Substitutions in an antibody Fv directed at a LuxR-family regulatory protein

The target was a LuxR-family regulatory protein from Sphingomonadaceae, possibly a single domain of it.

Target sequence: MDDPSHDPINQLTPRELETLRAIALGLSAKEVAKLLNIAPRTVERHIDHIRLKTRTRNRSHMVAFAIANGLV

Starting Fv, numbered sequentially along each chain: VH: QVQLQQPGSELVRPGASVKLSCKASGYTLTRSFIHWVKQRPGQGLEWIGNIIAHFGETNYNEKFKRKATLTVDTSSNTAYMELSSLTSEDSAVYFCTVNGLGYWGQGTSVTVSS VL: DVVMTQTPLSLPVSLGDQASISCRSSQSLLYGGVPAVLHWYLQKPGQSPKLLIYKVSNRASGVPDRFSGSGSGTDFTLKISRVEAEDLGVYFCSQLFRKTATFGGGTKLEIK

Predicted complex (target, then binder):
């Protein structure tokens, strides 16, 4: 049963939330890595976790999710 | 379970300010949008604005930009709305709501009376 | 800004009737297969809105199955298959899209 208290955005870690917002604003994974001062591999792991938590399948879907849920 | 605790009522004088609180339990406010909503007696719901503390971002309905100021105290997990220069038009119930408008506080009834 | 137009304003019914309430948005809420953040509430006098349906068609916990939501894009509907006395009150829709939210004007469900 889906319950509003199970809010995918609230389930994101601080770094995952920052990553999702940056991607939705149009940054590449490499640009996100530079912005957040972390390794590109770490950005990829954040993206994988974001997709699992938000049930999104690709970048376009992640951006749509961010827009629809008011993150950007 | 998620609870948003708001004081039941506030009685204030015209021209004064009031700061309304919304304390969350079972829900972390820091990384979420907290929305505030006005309802005058017998009337519909009017969105005031929202705040997400993690990004230092507030968004206001234009009608309320000069009326309301939204803040969050992350250490106490409490959201606040300050209403300034109160008039009788500000007498209403004010709700806080989170989780994409899914969970609502019980509201604070503000009465502006001389 | 997204405007939500809710109809009817007042819906008189007899107990046991089917009721149907509509919200229409001024622009599409459909984005890339992501469910619209469109909710339905019942508000009784002196109470906060109580969530009935979230994200168009999902019933909130404890909400009877006589309540259903449907729609997409700009047109959304709440249906009550058999109205009971406890269902009387004012119904609102809400939408959250991008960084703002708006509400329908409300529908008073009342005994004819």
């Amino acid at each position: 049963m889906d319950d509003p208290s199970h809010d995918p955005i609230n389930q994101l870690t601080p770094r995952e939330l920052e990553t999702l917002r940056a991607i939705a604003l149009g940054l590449s994974a490499k640009e996100v890595a530079k912005l957040l001062n972390i390794a590109p591999r770490t950005v990829e792991r954040h993206i994988d976790h974001i997709r699992l938590k938000t049930r999104t399948r690709n970048r376009s879907h992640m951006v749509a999710f961010a827009i629809a849920n008011g993150l950007v | 379970q998620v609870q948003l605790q708001q004081p039941g009522s506030e009685l204030v004088r015209p021209g004064a300010s009031v700061k309304l609180s919304c304390k969350a339990s079972g829900y972390t406010l820091t990384r979420s949008f907290i929305h505030w909503v006005k309802q005058r007696p017998g009337q519909g719901l009017e969105w005031i604005g929202n705040i997400i503390a993690h990004f230092g971002e507030t968004n206001y309905n234009e009608k309320f930009k000069r009326k309301a100021t939204l803040t969050v105290d992350t250490s106490s997990n409490t959201a606040y709305m300050e209403l300034s220069s109160l008039t009788s038009e500000d007498s209403a119930v004010y709700f806080c709501t989170v989780n994409g408008l899914g969970y609502w506080g019980q509201g604070t009834s503000v009465t502006v009376s001389s | 800004d997204v405007v939500m137009t809710q109809t009817p304003l007042s819906l008189p019914v007899s107990l046991g009737d089917q009721a149907s309430i509509s919200c229409r948005s001024s622009q599409s809420l459909l984005y890339g297969g992501v469910p619209a953040v469109l909710h339905w509430y019942l508000q009784k006098p002196g109470q906060s809105p109580k969530l009935l349906i979230y994200k168009v068609s999902n019933r909130a916990s404890g909400v009877p199955d006589r309540f259903s939501g449907s729609g997409s894009g700009t047109d959304f509907t709440l249906k009550i298959s058999r109205v009971e006395a406890e269902d009387l009150g004012v119904y609102f829709c809400s939408q959250l899209f991008r960084k703002t939210a708006t509400f329908g004007g409300g529908t008073k469900l009342e005994i004819k």

All structures and outcomes described here were computed rather than measured, and remain unverified predictions.

Round 1. In silico, VH G102I with VL V37I raised affinity for the target, and both were carried forward. In CDR-H3, the glycine had made no steady contact, whereas isoleucine lay against target P4, and neighbouring VH Y103 gained a hydrogen bond to that proline's backbone. VL position 37, in CDR-L1, only grazed target A68 and N69 with either residue. Nonpolar contact with P4 was the likelier source of the gain, although neither substitution was tested alone.

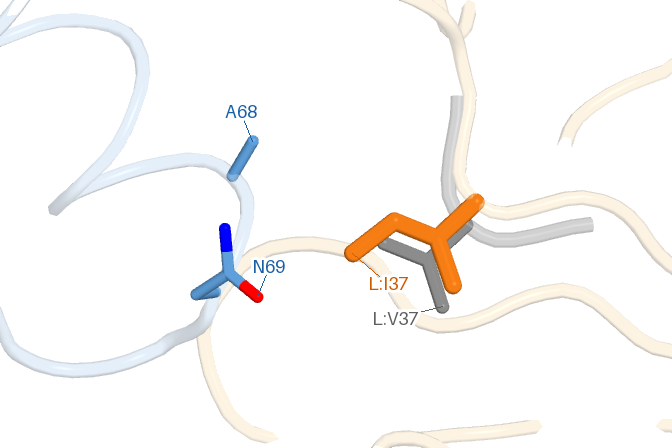
Close-up of VL V37I near target A68 and N69, with the old side chain gray, the new one orange and target residues blue. Here and below, any dashes link polar atoms that lie close in one sampled model; the text goes by what most predictions agree on, which may be fewer bonds.

Round 2. The predicted effect of VL Y31R with VL K99G was to weaken the interaction relative to the best design so far. The CDR-L1 tyrosine had rested on target A64 and I67, a nonpolar patch that arginine scarcely reached. In CDR-L3, glycine gave up the lysine's contact with target V72 and its hydrogen bond to the G70 backbone. Either loss could account for the result, and the pair was discarded.

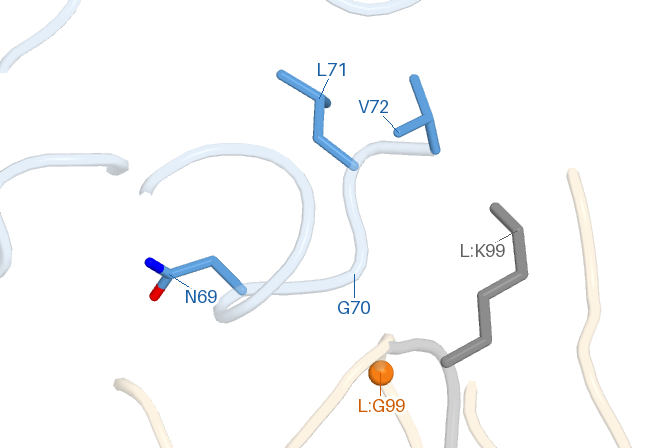
VL K99G beside target N69, G70, L71 and V72.

Round 3. Carrying VH Y27L and VL Y54R, the binder formed a weaker modelled interaction than the best design so far. The CDR-H1 tyrosine had hydrogen-bonded to target D7 and lain against D7 and N10; leucine, shorter and without a hydroxyl, only brushed N10. Nearby VH T28 and S32 also lost their bonds to N10. Arginine at the VL framework position formed salt bridges with target D2 and D7, but these apparently did not compensate.

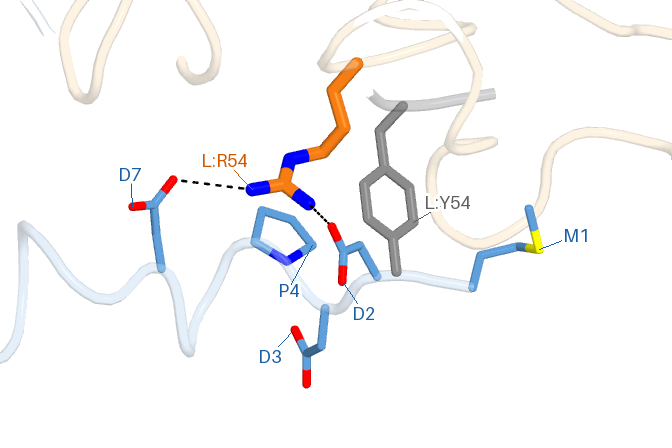
VL Y54R with target M1, D2, D3, P4 and D7.

Round 4. Taken together, VH F55V and VL Y31W appeared to disfavor binding strongly in the model. The variant could not be placed reliably, so its contacts were unknown. In CDR-H2, the phenylalanine had covered target L17, E18 and R21, a span probably beyond valine's reach. Tryptophan may also have been too bulky for the tyrosine's place on target A64 and I67.

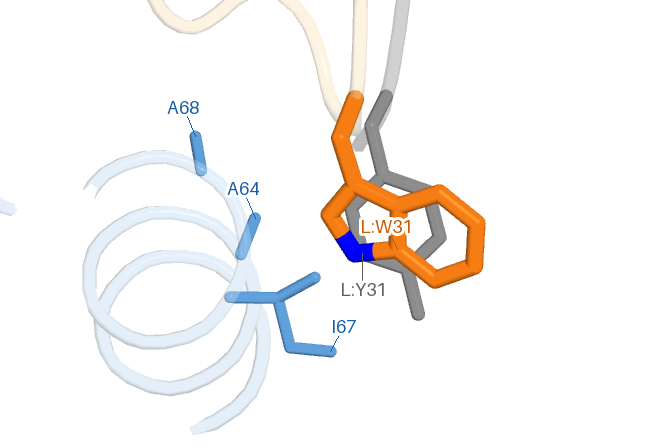
VL Y31W near target A64, I67 and A68.

Round 5. The variant with VH I102V and VL R59W brought neither gain nor loss in predicted binding, and was not retained. Valine preserved the contact with target P4, suggesting that a slightly smaller aliphatic side chain sufficed, although VH Y103 lost its bond to the P4 backbone. VL position 59, in CDR-L2, made no lasting contact as either arginine or tryptophan.

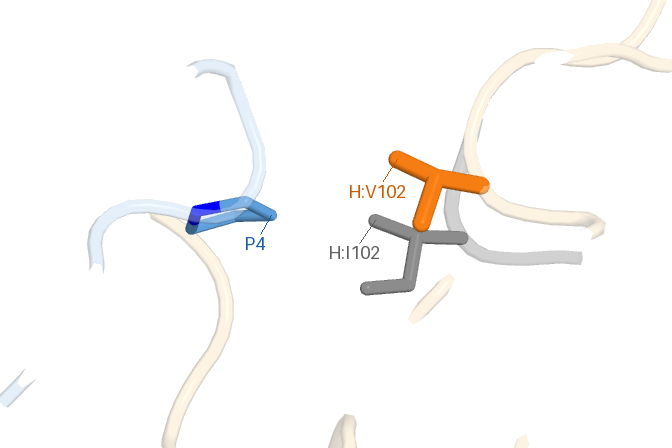
VH I102V beside target P4.

Round 6. In silico, VH H54A with VL R98L lowered affinity sharply, and no dependable complex emerged. The CDR-H2 histidine had lain across target P14, L17 and E18 and hydrogen-bonded to E18, none of which a methyl group was likely to reproduce. The CDR-L3 arginine had contacted target I67 and bonded to G70 backbone to backbone. Leucine could in principle have kept both interactions, but the two substitutions could not be judged separately.

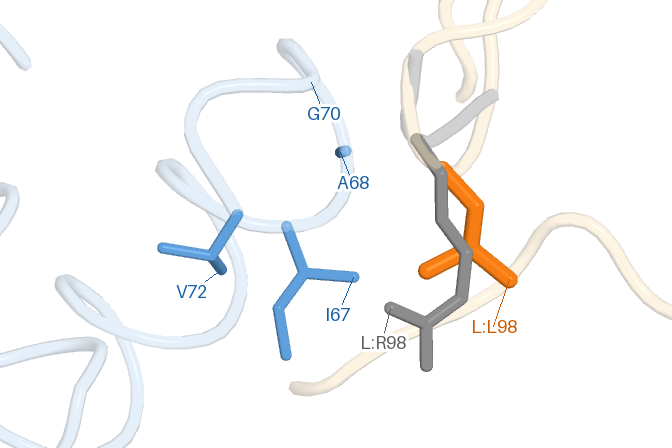
VL R98L with target I67, A68, G70 and V72.

Round 7. The computed effect of VH R31K with VH Y103W was to strengthen the interaction, and this variant became the best design so far. In CDR-H1, lysine kept the arginine's contacts with target P14 and L17 and its bond to the L12 backbone, and added a bond to the N10 backbone. In CDR-H3, tryptophan gave up the tyrosine's bonds to the backbone of target P4 and S5 but lay against both residues. The added bond, the broader ring or both may have helped.

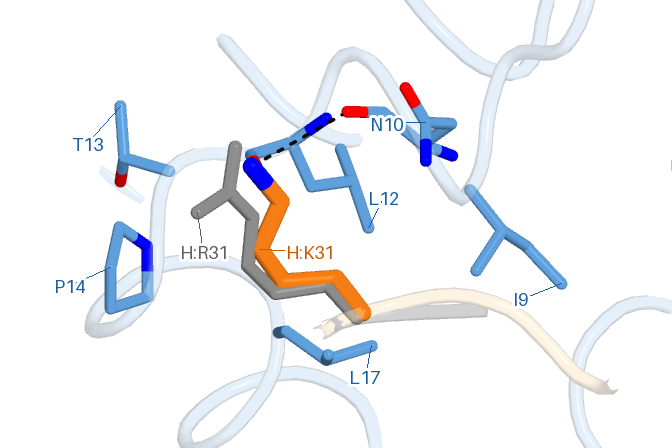
VH R31K among target I9, N10, L12, T13, P14 and L17.

Round 8. Carrying VH N99I and VL I37N, the binder roughly matched the best design so far in predicted strength, and neither substitution was adopted. In CDR-H3, isoleucine touched target S5 and D7 but lacked the asparagine's hydrogen bonds to the backbone of P4 and H6, and VH W103 lost its contacts. Conversely, VL N37 replaced simple contact with target N69 by a hydrogen bond. Gains and losses may have cancelled.

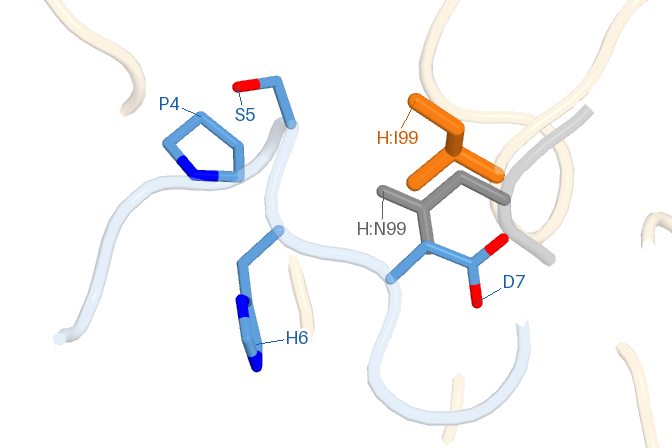
VH N99I alongside target P4, S5, H6 and D7.

Round 9. As a pair, VH Y27T and VH S32L appeared highly unfavorable for modelled binding. Threonine, like leucine earlier, lost the tyrosine's hold on target D7 and hardly reached N10. Leucine at position 32 touched N10 but could not form the serine's hydrogen bond, and the VH T28 backbone lost its bond to N10 too. CDR-H1 thus seemed to need its polar attachment to this part of the target.

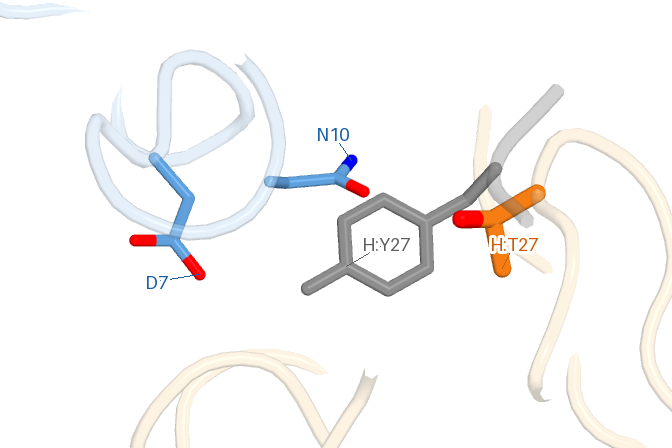
VH Y27T near target D7 and N10.

Round 10. The variant with VH I102H and VL G33T was predicted to bind far worse, and was dropped. Histidine still contacted target P4, and VL position 33 remained at the margin of target H61. Elsewhere, VL Y54 lost contact with P4 and VL K99 lost its bond to the G70 backbone. These changes did not readily explain so large a decline, though the glycine may have allowed a CDR-L1 conformation that threonine resisted.

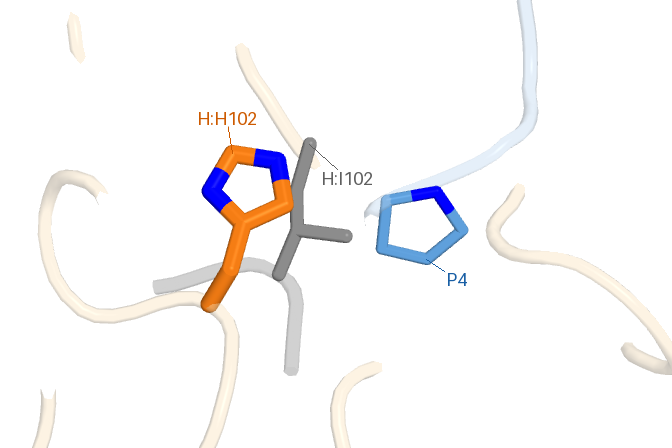
VH I102H beside target P4.

Round 11. In silico, VH T28S with VH F55K reduced affinity severely. Lysine formed a salt bridge with target E18, but gave up the phenylalanine's contact with L17 and brought a positive charge close to R21. The binder shifted on the target, position 28 lost its backbone bond to N10, and VH Y27 came away from D7 and N10. The salt bridge seemed a poor exchange for the aromatic ring.

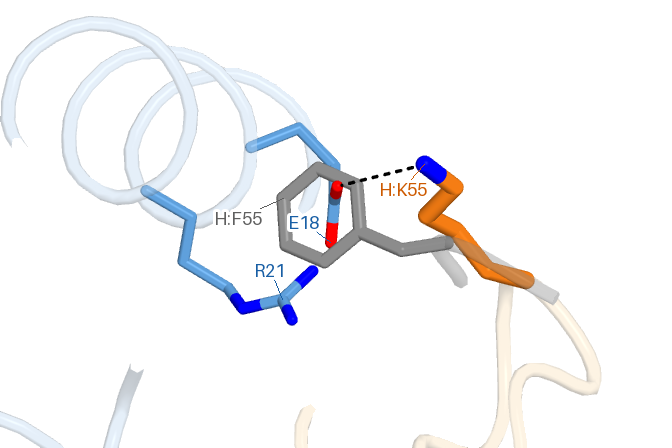
VH F55K with target E18 and R21, the old binder laid onto the new pose.

Round 12. The predicted consequence of VH F55L with VL Y54H was a much weaker interaction. Leucine retained contact with target E18 but not with L17 or R21, suggesting that hydrophobicity without the ring's size and shape was insufficient. Histidine kept the tyrosine's contact with target P4 and its bond to the D2 backbone, but lost the bond to D3. VH Y27 again disengaged from D7 and N10.

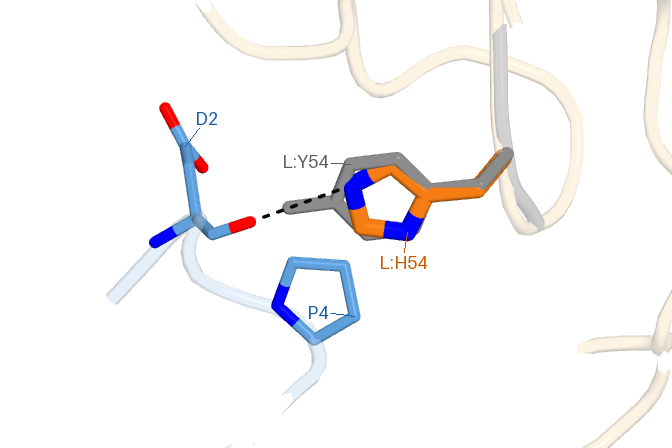
VL Y54H with target D2 and P4, the old binder laid onto the new pose.

Round 13. Carrying VH S32G and VL Y54E, the binder was computed to interact about as strongly as the best design so far, which remained in place. Glycine lost the serine's hydrogen bond to target N10, but VH Y27 and N99 formed bonds to N10 instead, the former leaving D7. Glutamate exchanged the tyrosine's contacts with target D2, D3 and P4 for a hydrogen bond to H6. Both original side chains therefore seemed replaceable.

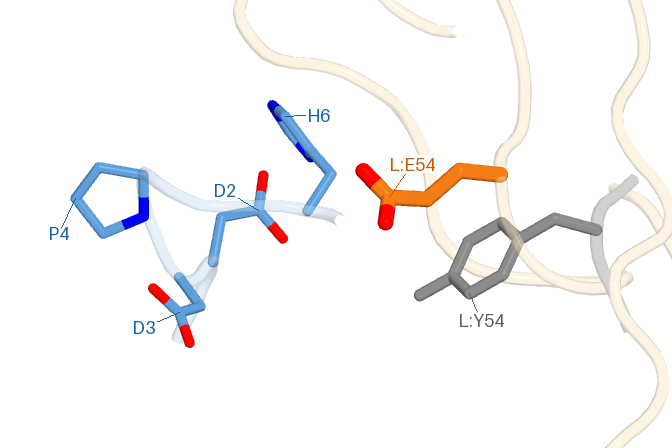
VL Y54E near target D2, D3, P4 and H6.

Round 14. In combination, VH S32E and VH F55E appeared to disfavor predicted binding heavily, and the model yielded no reliable arrangement. Glutamate at position 55 might have paired with target R21, but it would also have faced E18 and left L17 without the ring's cover. At position 32, it introduced bulk and charge where a small serine had bonded to target N10.

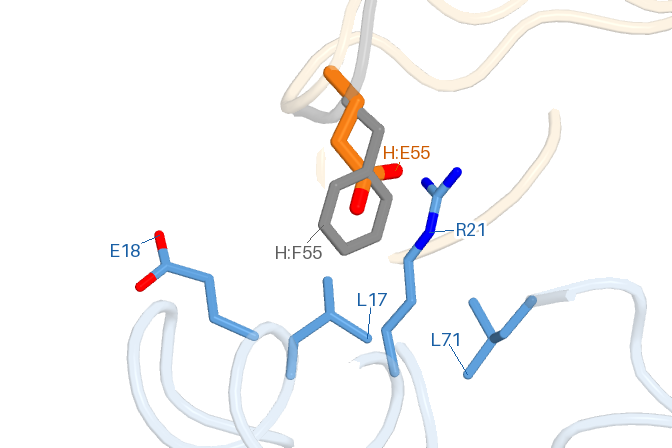
VH F55E with target L17, E18, R21 and L71, the variant laid onto the earlier design's pose.

Round 15. The variant with VH N99L and VL I37M bound worse in the model and was set aside. Leucine touched target D2, D3, P4 and D7 but lacked the asparagine's bonds to the target backbone. Contacts along this segment were rearranged, with VH I102 leaving P4 and VH W103 leaving S5, while methionine only skimmed target A68 and N69. Since isoleucine at VH 99 had been tolerated in round 8, the lost bonds alone probably did not explain the decline.

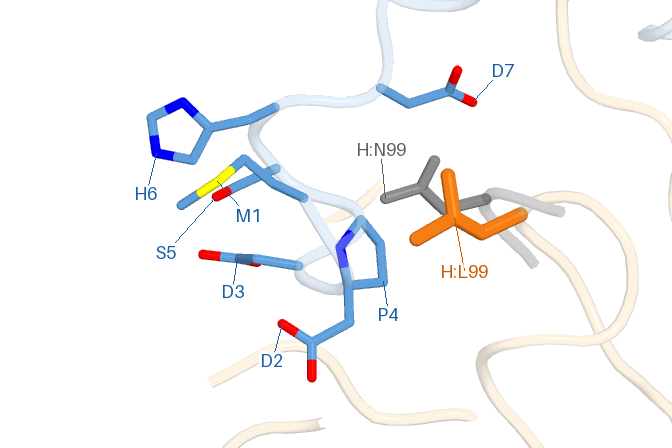
VH N99L beside target residues M1 through D7.

Round 16. In silico, VH H54F with VL Y54A increased affinity, and both entered the best design so far. Phenylalanine covered target P14, L17 and E18 as histidine had, without the hydrogen bond to E18; a less polar ring plausibly suited the proline and leucine. Alanine kept contact with target P4 while relinquishing D2 and D3. Elsewhere, VL F97 reached target A68 and VH I102 lost P4. Neither substitution could be credited alone.

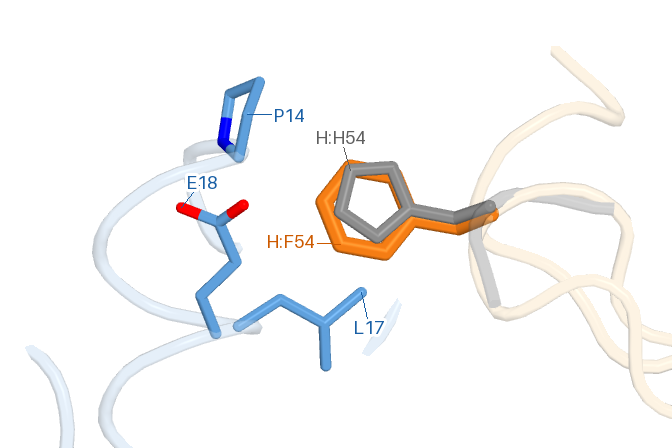
VH H54F against target P14, L17 and E18.

Round 17. The modelled effect of VH F54Y with VH W103Y was to weaken the interaction, so both were rejected. Tyrosine at position 54 kept the ring contacts and restored a hydrogen bond to target E18, while tyrosine at 103 still touched target S5. Apart from VL K99 losing target V72, the contacts offered little explanation, but a bond to E18 evidently did not guarantee improvement.

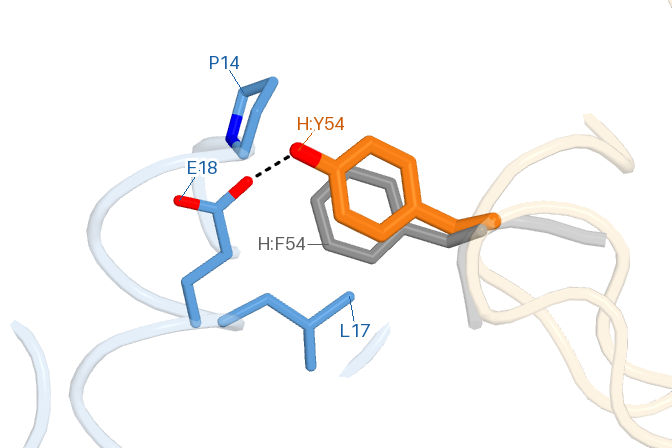
VH F54Y against target P14, L17 and E18.

Round 18. Carrying VH F54P and VL R59K, the binder formed a far weaker predicted interaction than the best design so far. Proline left target P14 and E18, only grazed L17, and may have distorted CDR-H2. VH Y27 also lost target D7. Because VL position 59 stayed peripheral to target P4, removal of the ring was the more probable cause.

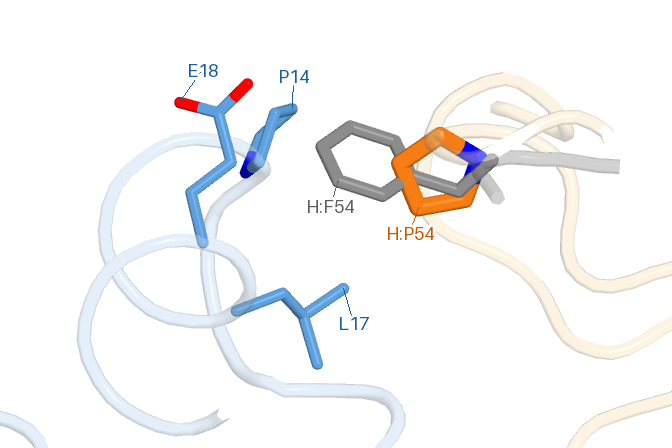
VH F54P near target P14, L17 and E18.

The best design overall came from round 16 and was predicted to bind far better than the starting Fv, with a confidently modelled interface. It carried VH R31K, H54F, G102I and Y103W, together with VL V37I and Y54A.

Final sequence: VH: QVQLQQPGSELVRPGASVKLSCKASGYTLTKSFIHWVKQRPGQGLEWIGNIIAFFGETNYNEKFKRKATLTVDTSSNTAYMELSSLTSEDSAVYFCTVNGLIWWGQGTSVTVSS VL: DVVMTQTPLSLPVSLGDQASISCRSSQSLLYGGVPAILHWYLQKPGQSPKLLIAKVSNRASGVPDRFSGSGSGTDFTLKISRVEAEDLGVYFCSQLFRKTATFGGGTKLEIK

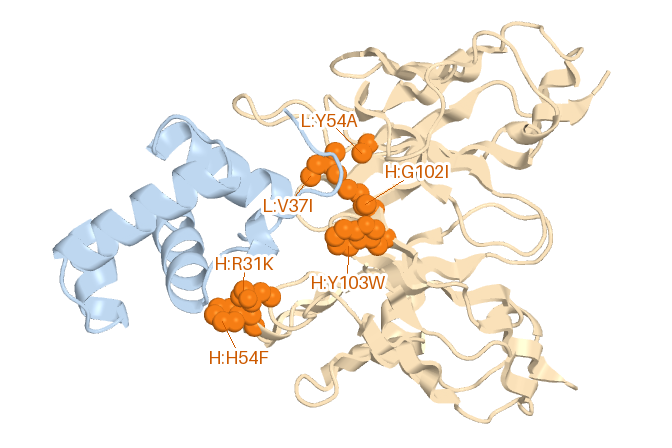
The whole final complex, with the target pale blue, the binder pale orange and side chains that differ from the start as orange spheres.

Although substitutions were always paired, the predictions favored a consistent pattern. The target helix bearing P14, L17, E18 and R21 was best met by aromatic rings, with phenylalanine at both VH 54 and VH 55, flanked by VH K31 on L17 and a salt bridge from VH E57 to R21. Every variant that removed either ring fared far worse, whether the replacement was small, aliphatic or charged.

Along the target's N-terminal segment, the predictions favored VH Y27 against D7 and N10, supported by hydrogen bonds from the VH T28 backbone to N10 and from VH N99 to the S5 backbone. They also favored tryptophan at VH 103 and an aliphatic residue at VH 102, while alanine sufficed at VL 54. Shorter side chains at VH 27 and large ones at VH 32 appeared only in poorer designs.

Near the target's C-terminus, the favored design kept VL Y31, V34 and F97 on the nonpolar surface of A64, F65, I67 and A68, with VL R98 and K99 bonding to exposed backbone around G70. Overall, the predictions favored preserving ring coverage and backbone hydrogen bonds, and avoiding their exchange for new salt bridges.